The nanobody covered a largely helical surface of a Toprim domain-containing protein from Sulfoacidibacillus. The helices presented a mixture of aliphatic, aromatic and charged side chains, bordered by loops and by the C-terminal tail.

The target sequence was: MHSVIIVEGKHDKERLSPLVNAETVILCTYGIPTHDHLMELKTTIGDAQVYIFTDHDRAGRRIRGILNEEFPDAVHLHTKAEYGGVENTPLVYLTHILERYELLAETNERHM

The starting binder sequence was: QVQLQESGGGLVQAGGSLRLSCAASGTITSSSVMGWYRQAPGKEREFVATILRSGRTLYADSVKGRFTISRDNAKNTVYLQMNSLKPEDTAVYYCAVLVVDPDESDYWGQGTQVTVSS

The two are predicted to dock like this:
């Protein structure tokens, strides 16, 4: 496992899943993670490079802070409040971010 | 901050061609991506085409094969070559810069009207 993107929920994962390459796994916190859930995440993630991609709102920033303490070497990806969350972020914006971090699926054109 | 200047819209017969231009003034960061969007009357704004910083291009299915986006980095300008135009392409075309910085809004041009007569 080379890369892990941590998002908040199922719809965020569904938005990103068709865009990411085969080496990237998407995991969800499903709200503010409990201690037990954080330990599960750490075990699943292992040595993978972590990318934190939560919403740009109060809840998302709180979750990001908790994850940053647990994964201090994580890369932080940001959406904008005006988009209405990761799940509603424009596909062009997501494609651009994912390409910059080499997370984007190769070879196939994206359906827009 | 960025200002966008669009040009090249107009009235054209079906099957014809138009070339739109969008010049950006100000600083374009490496975290930004330029592209074209359109809005027909009574419809929501939709994505048309973008060119990523790598040079990779993305197109909406409805324009693929007919429209070509290109970029002149020296002029901070993107172009949209629109060939084989259809009445369904009639819309206001907007240039936009999507900015990855969460504290900065995206930039949108004023729009340029493209009308394709049958």
């Amino acid at each position: 496992m080379h890369s892990v993107i941590i998002v908040e929920g199922k719809h965020d994962k569904e938005r990103l899943s068709p865009l990411v390459n085969a080496e990237t796994v998407i995991l969800c916190t499903y709200g503010i993670p409990t201690h037990d859930h954080l330990m599960e995440l750490k075990t699943t993630i292992g040595d993978a490079q972590v990318y934190i991609f939560t919403d740009h709102d109060r809840a998302g920033r709180r979750i990001r802070g908790i994850l940053n303490e647990e994964f201090p070497d994580a890369v932080h990806l940001h959406t904008k409040a005006e988009y209405g969350g990761v799940e509603n972020t424009p596909l062009v914006y997501l494609t651009h971010i994912l390409e910059r971090y080499e997370l984007l699926a190769e070879t196939n054109e994206r359906h827009m | 901050q960025v200002q966008l200047q669009e040009s090249g819209g107009g009235l054209v017969q079906a099957g014809g061609s138009l070339r739109l231009s969008c010049a950006a003034s100000g600083t374009i960061t490496s975290s930004s991506v330029m592209g074209w969007y359109r809005q027909a009357p009574g419809k929501e704004r939709e994505f048309v085409a973008t060119i990523l910083r790598s040079g990779r291009t993305l197109y909406a299915d409805s324009v693929k094969g007919r429209f070509t986006i290109s970029r002149d980095n020296a002029k901070n300008t993107v172009y949209l070559q629109m060939n084989s135009l259809k009445p369904e392409d009639t819309a206001v075309y907007y240039c936009a810069v999507l900015v990855v910085d969460p504290d900065e809004s995206d930039y949108w041009g004023q729009g340029t009207q493209v009308t394709v007569s049958s």

At the outset, the binder's first two complementarity-determining loops, CDR1 and CDR2, lay against the target helix running through V92, H96 and R100. CDR3 reached from target Y93 across to K80 and Y83, and framework residues met the tail. Each trial altered the best design so far, called the incumbent, and was compared with it. All structures and effects described here were predicted by computation, and none was checked by experiment.

The first trial combined S31Q, R56Y and V99W. Binder S31 and V99 had made backbone hydrogen bonds to target H96 and K80, respectively, while R56 in CDR2 sat near the like charge of target R110. Computed binding went down sharply, and the variant could not be placed reliably on the target. The added bulk may have crowded the interface, but no single change could be blamed.

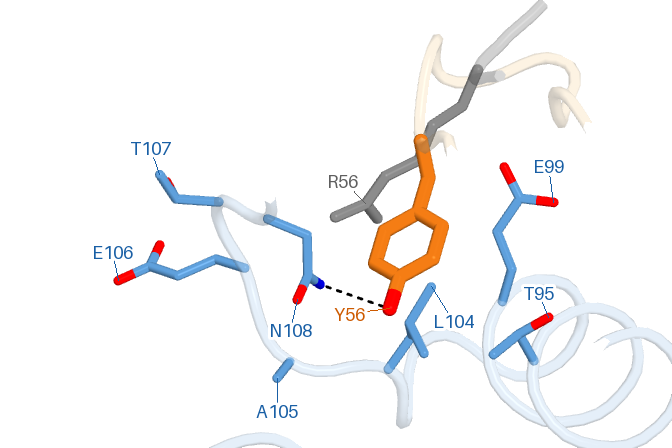
The R56Y change near target T95, E99 and L104 to N108, with the old side chain in gray, the new one in orange and target residues in blue. Only one of the repeated predictions is pictured each time, with dashes for its possible hydrogen bonds; the description keeps to bonds found in a majority of the models.

The second trial made L52I in CDR2, where the leucine rested against target H96 and E99. Computed binding fell steeply, leaving no dependable model of the complex. Isoleucine is the same size as leucine but branches nearer the backbone, so this position appeared to need a particular shape as well as hydrophobicity.

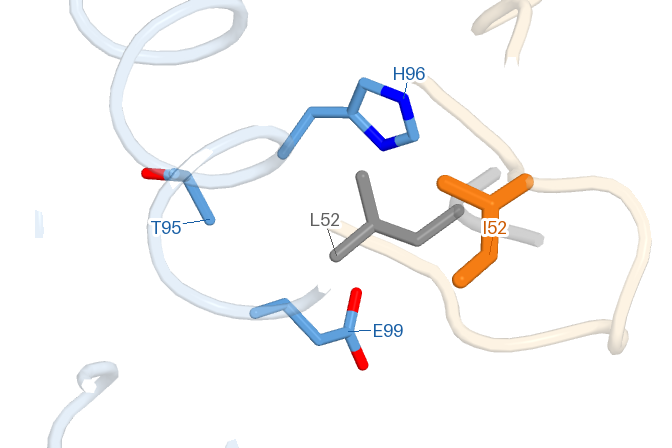
L52I beside target T95, H96 and E99.

In the third trial, V100P replaced a CDR3 valine that lay against target I97 and formed a backbone hydrogen bond to target Y93. Computed binding went down. Proline kept the hydrogen bond but lost the I97 contact, and binder R53 came away from target H96. The compact ring probably could not reach the nonpolar surface that valine had covered.

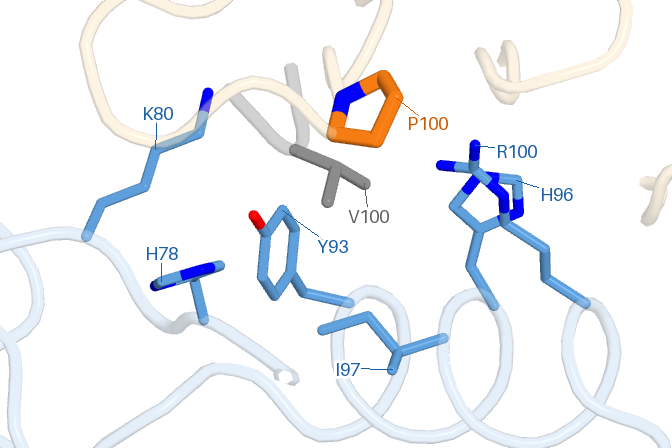
V100P among target residues including Y93, H96, I97 and R100.

The fourth trial paired S32N with V33L in CDR1. The serine only grazed target H96, whereas the valine sat against both V92 and H96 of the target. Computed binding went up, and the variant became the incumbent. Both new residues kept their predecessors' partners. Elsewhere, binder D103 gained a hydrogen bond to target H56, while binder R53 and L98 lost their respective contacts with target H96 and V92. Leucine may have filled the space against the helix better, although its effect was not separated from that of the asparagine.

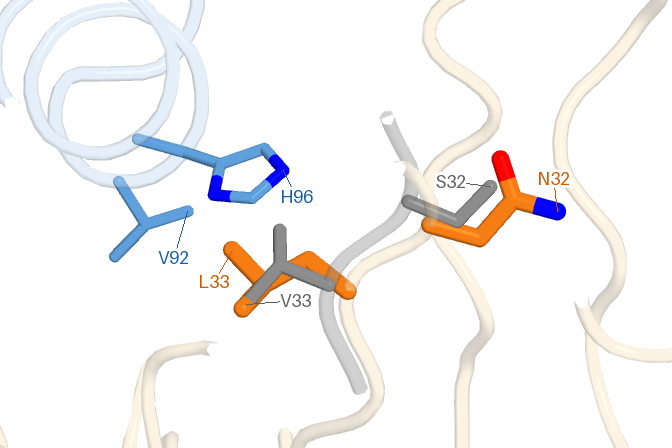
V33L and S32N with target V92 and H96.

S31Y, N32R and S105N made up the fifth trial. Binder S31 had a backbone hydrogen bond to target H96, which N32 only brushed, and S105 in CDR3 lay at the edge of target K80 and E82. Computed binding dropped by a large margin. The tyrosine leaned on target R100 and hydrogen-bonded to it, but the bond to H96 was gone, and the other new residues remained peripheral. CDR3 gained contacts with target Y93 and H96, yet binder D103 lost its bond to target H56, and binder K64 its salt bridge to target E109. These losses, or the extra positive charge near target R100, may have outweighed the gains.

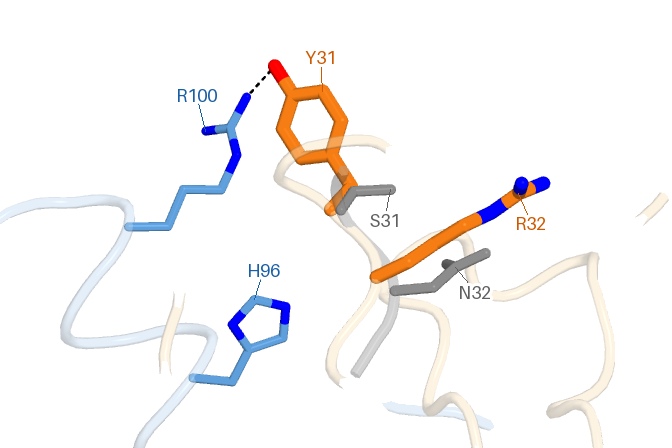
S31Y and N32R next to target H96 and R100.

The sixth trial introduced R53H at a CDR2 position in marginal contact with target E99. Computed binding rose, and the histidine was carried forward. It touched E99 just as lightly, and the salt bridge between binder K64 and target E109 disappeared, so the contacts did not explain the improvement.

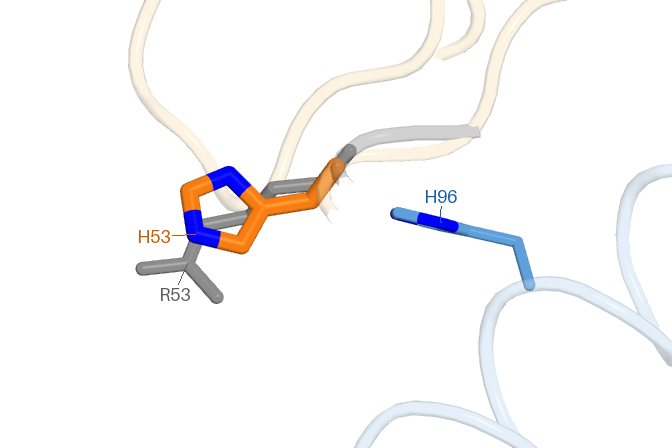
R53H near target H96.

In the seventh trial, E104G removed the side chain from a CDR3 residue joined to target K80 by a backbone hydrogen bond. Computed binding went down. The bond survived, which suggested a less direct cost: glycine may have loosened the loop, or the negative charge may have been useful near the lysine.

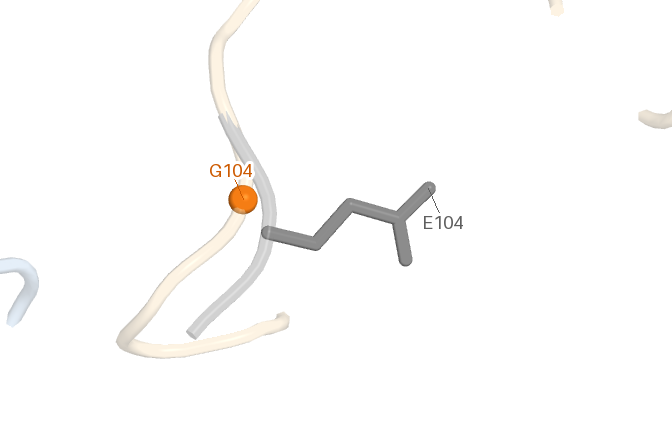
E104G, with no target residue close enough to be drawn.

The eighth trial joined R56I to V100I. In the incumbent, binder R56 skimmed target E99, L104 and A105, and binder V100 made only light contact with target Y93, H96 and R100. The pair sent computed binding down. Binder I100 settled against target H96 and R100 and made a backbone hydrogen bond to Y93, but I56 scarcely reached target R110, and binder L52 lost its contact with target H96. A cost in CDR2 may have masked a closer fit in CDR3.

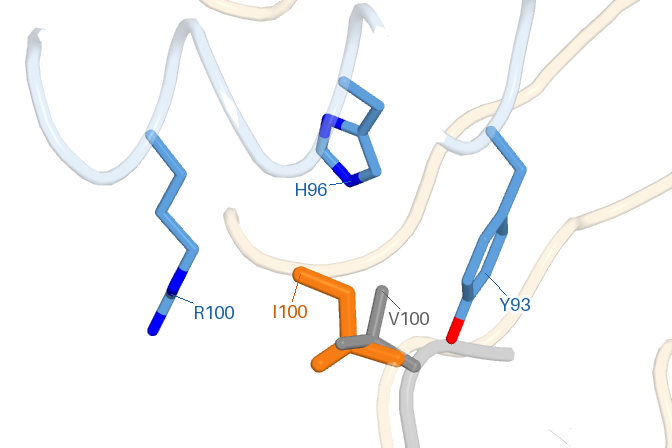
V100I with target Y93, H96 and R100.

The ninth trial made R56I alone, replacing the same arginine at the fringe of target E99, L104 and A105. Again computed binding went down. The isoleucine only grazed target E99, although binder L58 gained contact with target R110 and binder Y59 formed a main-chain hydrogen bond with target M112. These gains did not account for the decline, which might have reflected a lost long-range attraction between the arginine and E99.

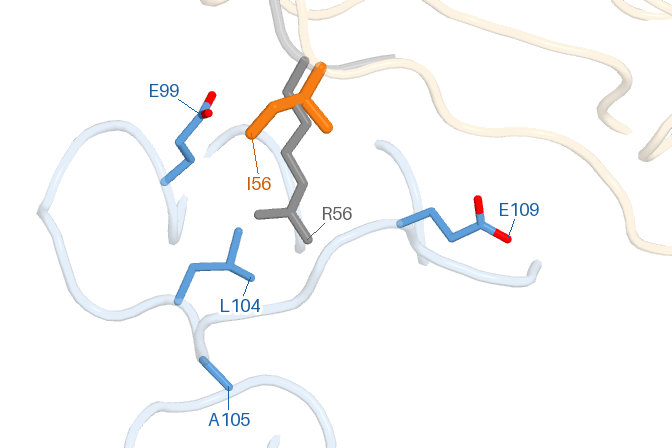
R56I near target E99, L104, A105 and E109.

The tenth trial combined R56I with S105P and D106N in CDR3. Binder R56 still bordered target E99, L104 and A105, and S105 brushed target K80 and E82. Binder D106 formed a salt bridge with target K80 and a hydrogen bond with Y83, but also lay near the negative charge of target E82. Computed binding went up, and all three changes entered the incumbent.

The asparagine gave up the salt bridge and kept the bond to target Y83, while the proline and isoleucine stayed peripheral. Binder S31 gained a hydrogen bond to target R100, and H53 a backbone bond to target E99. Binder L52 shifted from target H96 to T95, and D103 lost its bond to target H56. Since R56I alone had been unfavorable, the benefit probably involved the CDR3 changes, through relief of repulsion from E82, stiffening of the loop by proline, or both.

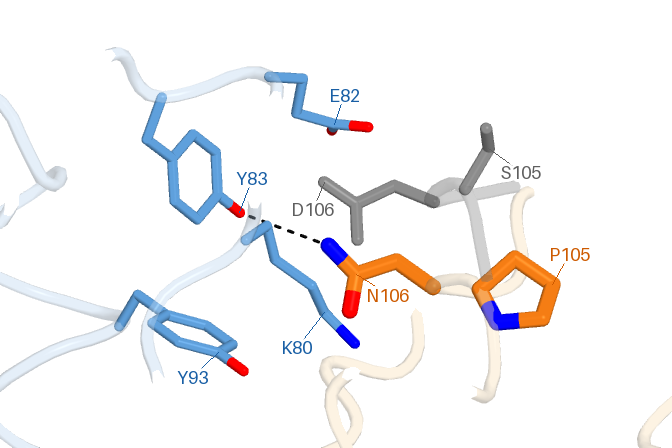
D106N and S105P with target K80, E82, Y83 and Y93.

Y59T, in the eleventh trial, shortened a CDR2 residue lying loosely along target R110, H111 and M112. Computed binding was essentially unchanged, and the incumbent was retained. Threonine kept only a glancing contact with M112, suggesting that the aromatic ring had contributed little at the tail.

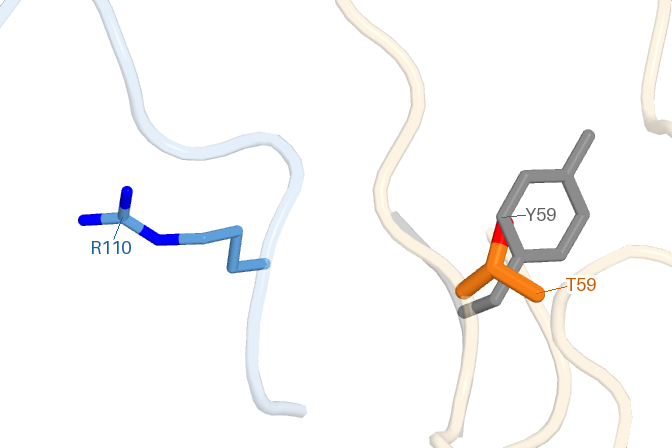
Y59T beside target R110.

The twelfth trial made H53P, where the histidine had a backbone hydrogen bond to target E99. Computed binding went down markedly. The bond was lost, and both the proline and binder L52 now lay against target H96. Binder L52 left target T95, L98 left target V92, and S31 lost its bond to target R100. Proline lacks an amide hydrogen and restricts the backbone, so it probably reshaped CDR2 and disturbed how the binder sat on the helix.

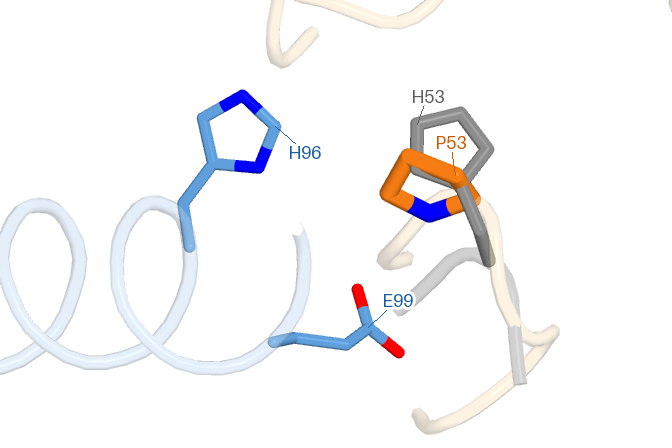
H53P with target H96 and E99.

The thirteenth trial repeated L52I, with the leucine now resting on target T95 and E99. Computed binding again fell far, and no trustworthy bound arrangement emerged. The same result in two backgrounds strengthened the inference that branching next to the backbone fitted poorly here.

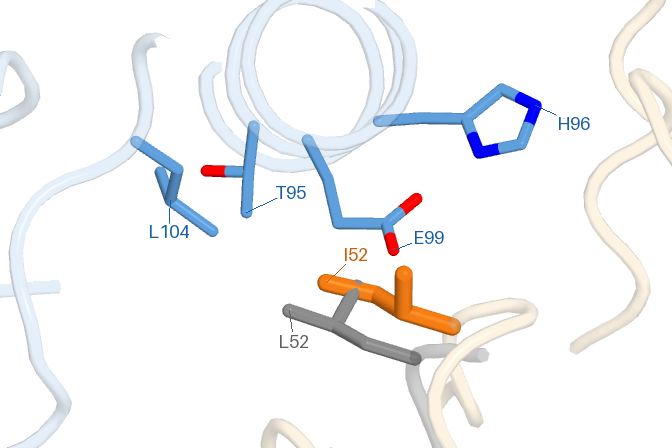
L52I among target T95, H96, E99 and L104.

The fourteenth trial brought T50Q and L58I into CDR2. The threonine had lain against target V92, and the leucine against target T95 and R110. Computed binding declined steeply, and the binder's position became uncertain. A longer polar side chain may have been hard to accommodate against V92, or isoleucine may have fitted the leucine's space badly; the trial could not distinguish the two.

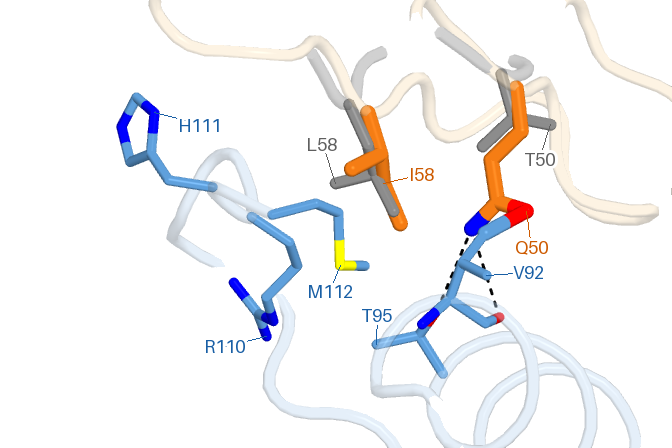
L58I and T50Q with target V92, T95 and R110 to M112.

In the fifteenth trial, V100I was made on its own. The valine by then contacted target H96 and R100 and had a backbone hydrogen bond to target Y93. Computed binding went up, and the change was kept. Isoleucine preserved those interactions and also reached target I97, so its extra carbon probably improved the nonpolar fit. This agreed with the decline when proline lost I97, and suggested that R56I or the earlier background had been the liability in the eighth trial.

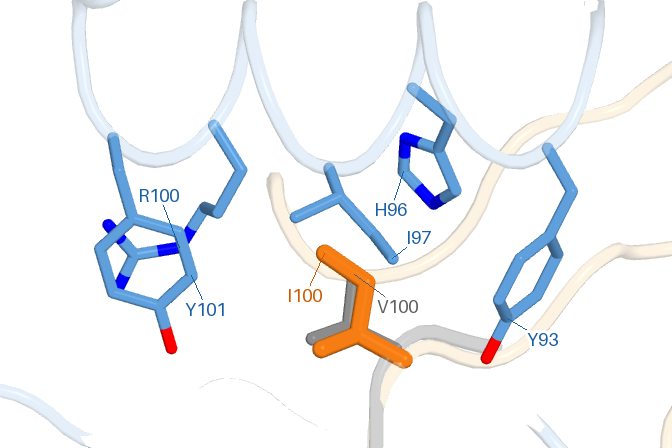
V100I with target Y93, H96, I97, R100 and Y101.

The sixteenth trial combined S31M, L33E and P102V. Binder S31 and L33 both made backbone hydrogen bonds to target H96, with the serine also bonding to target R100 and the leucine lying against H96. Binder P102 in CDR3 nestled against target H56 and H78. Computed binding went down heavily, and the complex could not be modelled with confidence. Burying a charge in place of leucine was a plausible cause, but so was losing the serine hydroxyl or the proline's rigidity.

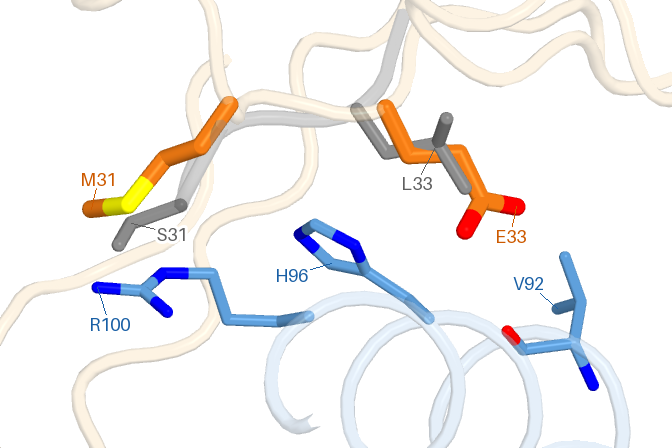
L33E and S31M, laid onto the incumbent's pose, with target V92, H96 and R100.

The seventeenth trial paired L33A with V99P. Binder L33 met target H96 through both packing and a backbone hydrogen bond, while V99 in CDR3 made backbone bonds to target K80 and Y93. A large drop in computed binding followed. Both new residues retained only faint contacts. Binder S30 lost its bond to target R100, and H53 and S54 their backbone bonds to target E99, although binder L52 regained target H96 and T57 bonded to target N108. Alanine probably left a gap against the helix and proline may have distorted CDR3, but their shares were unresolved.

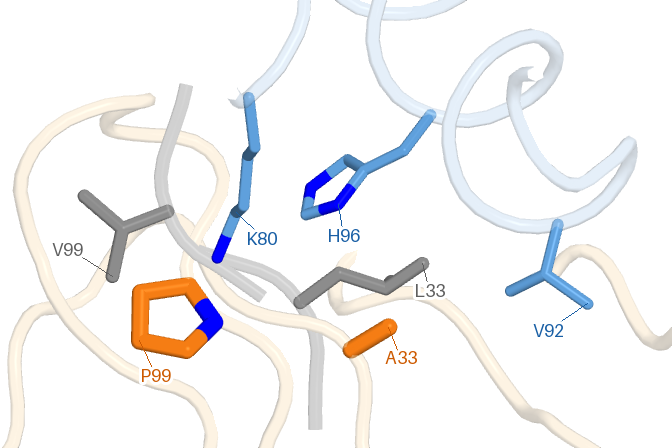
V99P and L33A with target K80, V92 and H96.

The best design overall came from the fifteenth trial and carried S32N, V33L, R53H, R56I, V100I, S105P and D106N. Its computed binding was far above that of the starting nanobody, and its interface was predicted with confidence.

Its sequence was: QVQLQESGGGLVQAGGSLRLSCAASGTITSSNLMGWYRQAPGKEREFVATILHSGITLYADSVKGRFTISRDNAKNTVYLQMNSLKPEDTAVYYCAVLVIDPDEPNYWGQGTQVTVSS

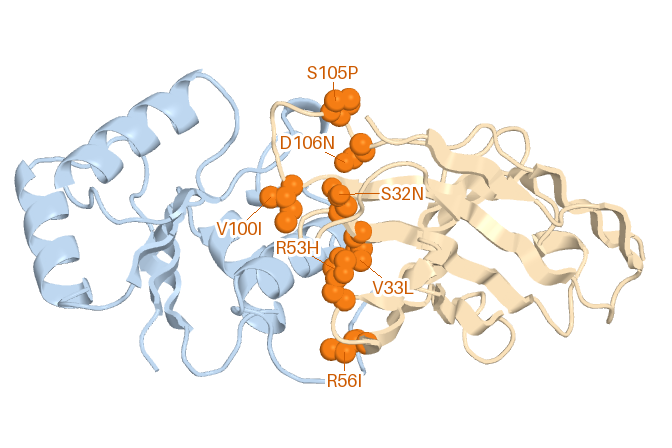
The whole final complex, with the target in pale blue, the binder in pale orange and side chains that differ from the start as orange spheres.

Taken together, the predictions favored well-fitted aliphatic side chains against the target helix. The clearest cases were leucine at binder position 52, against target T95 and E99, and isoleucine at 100, against target H96, I97 and R100. Leucine at binder position 33 on target H96, the small T50 on target V92, L58 on target T95 and the tail, and P102 on target H56 and H78 were supported only by combined changes. Binder F47 and L98 also covered target V92 but were never varied.

Around this core, the predictions favored hydrogen bonds from binder S30 and S31 to target R100, from H53 and S54 to target E99, and from the CDR3 backbone to target K80 and Y93. A neutral amide at binder position 106 appeared to suit target Y83 and the nearby E82, though it was never tried alone. They disfavored isoleucine at binder position 52, proline at 53 or 100, glycine at 104 and R56I by itself, as well as combinations that enlarged S31, replaced V99, or made position 33 small or charged.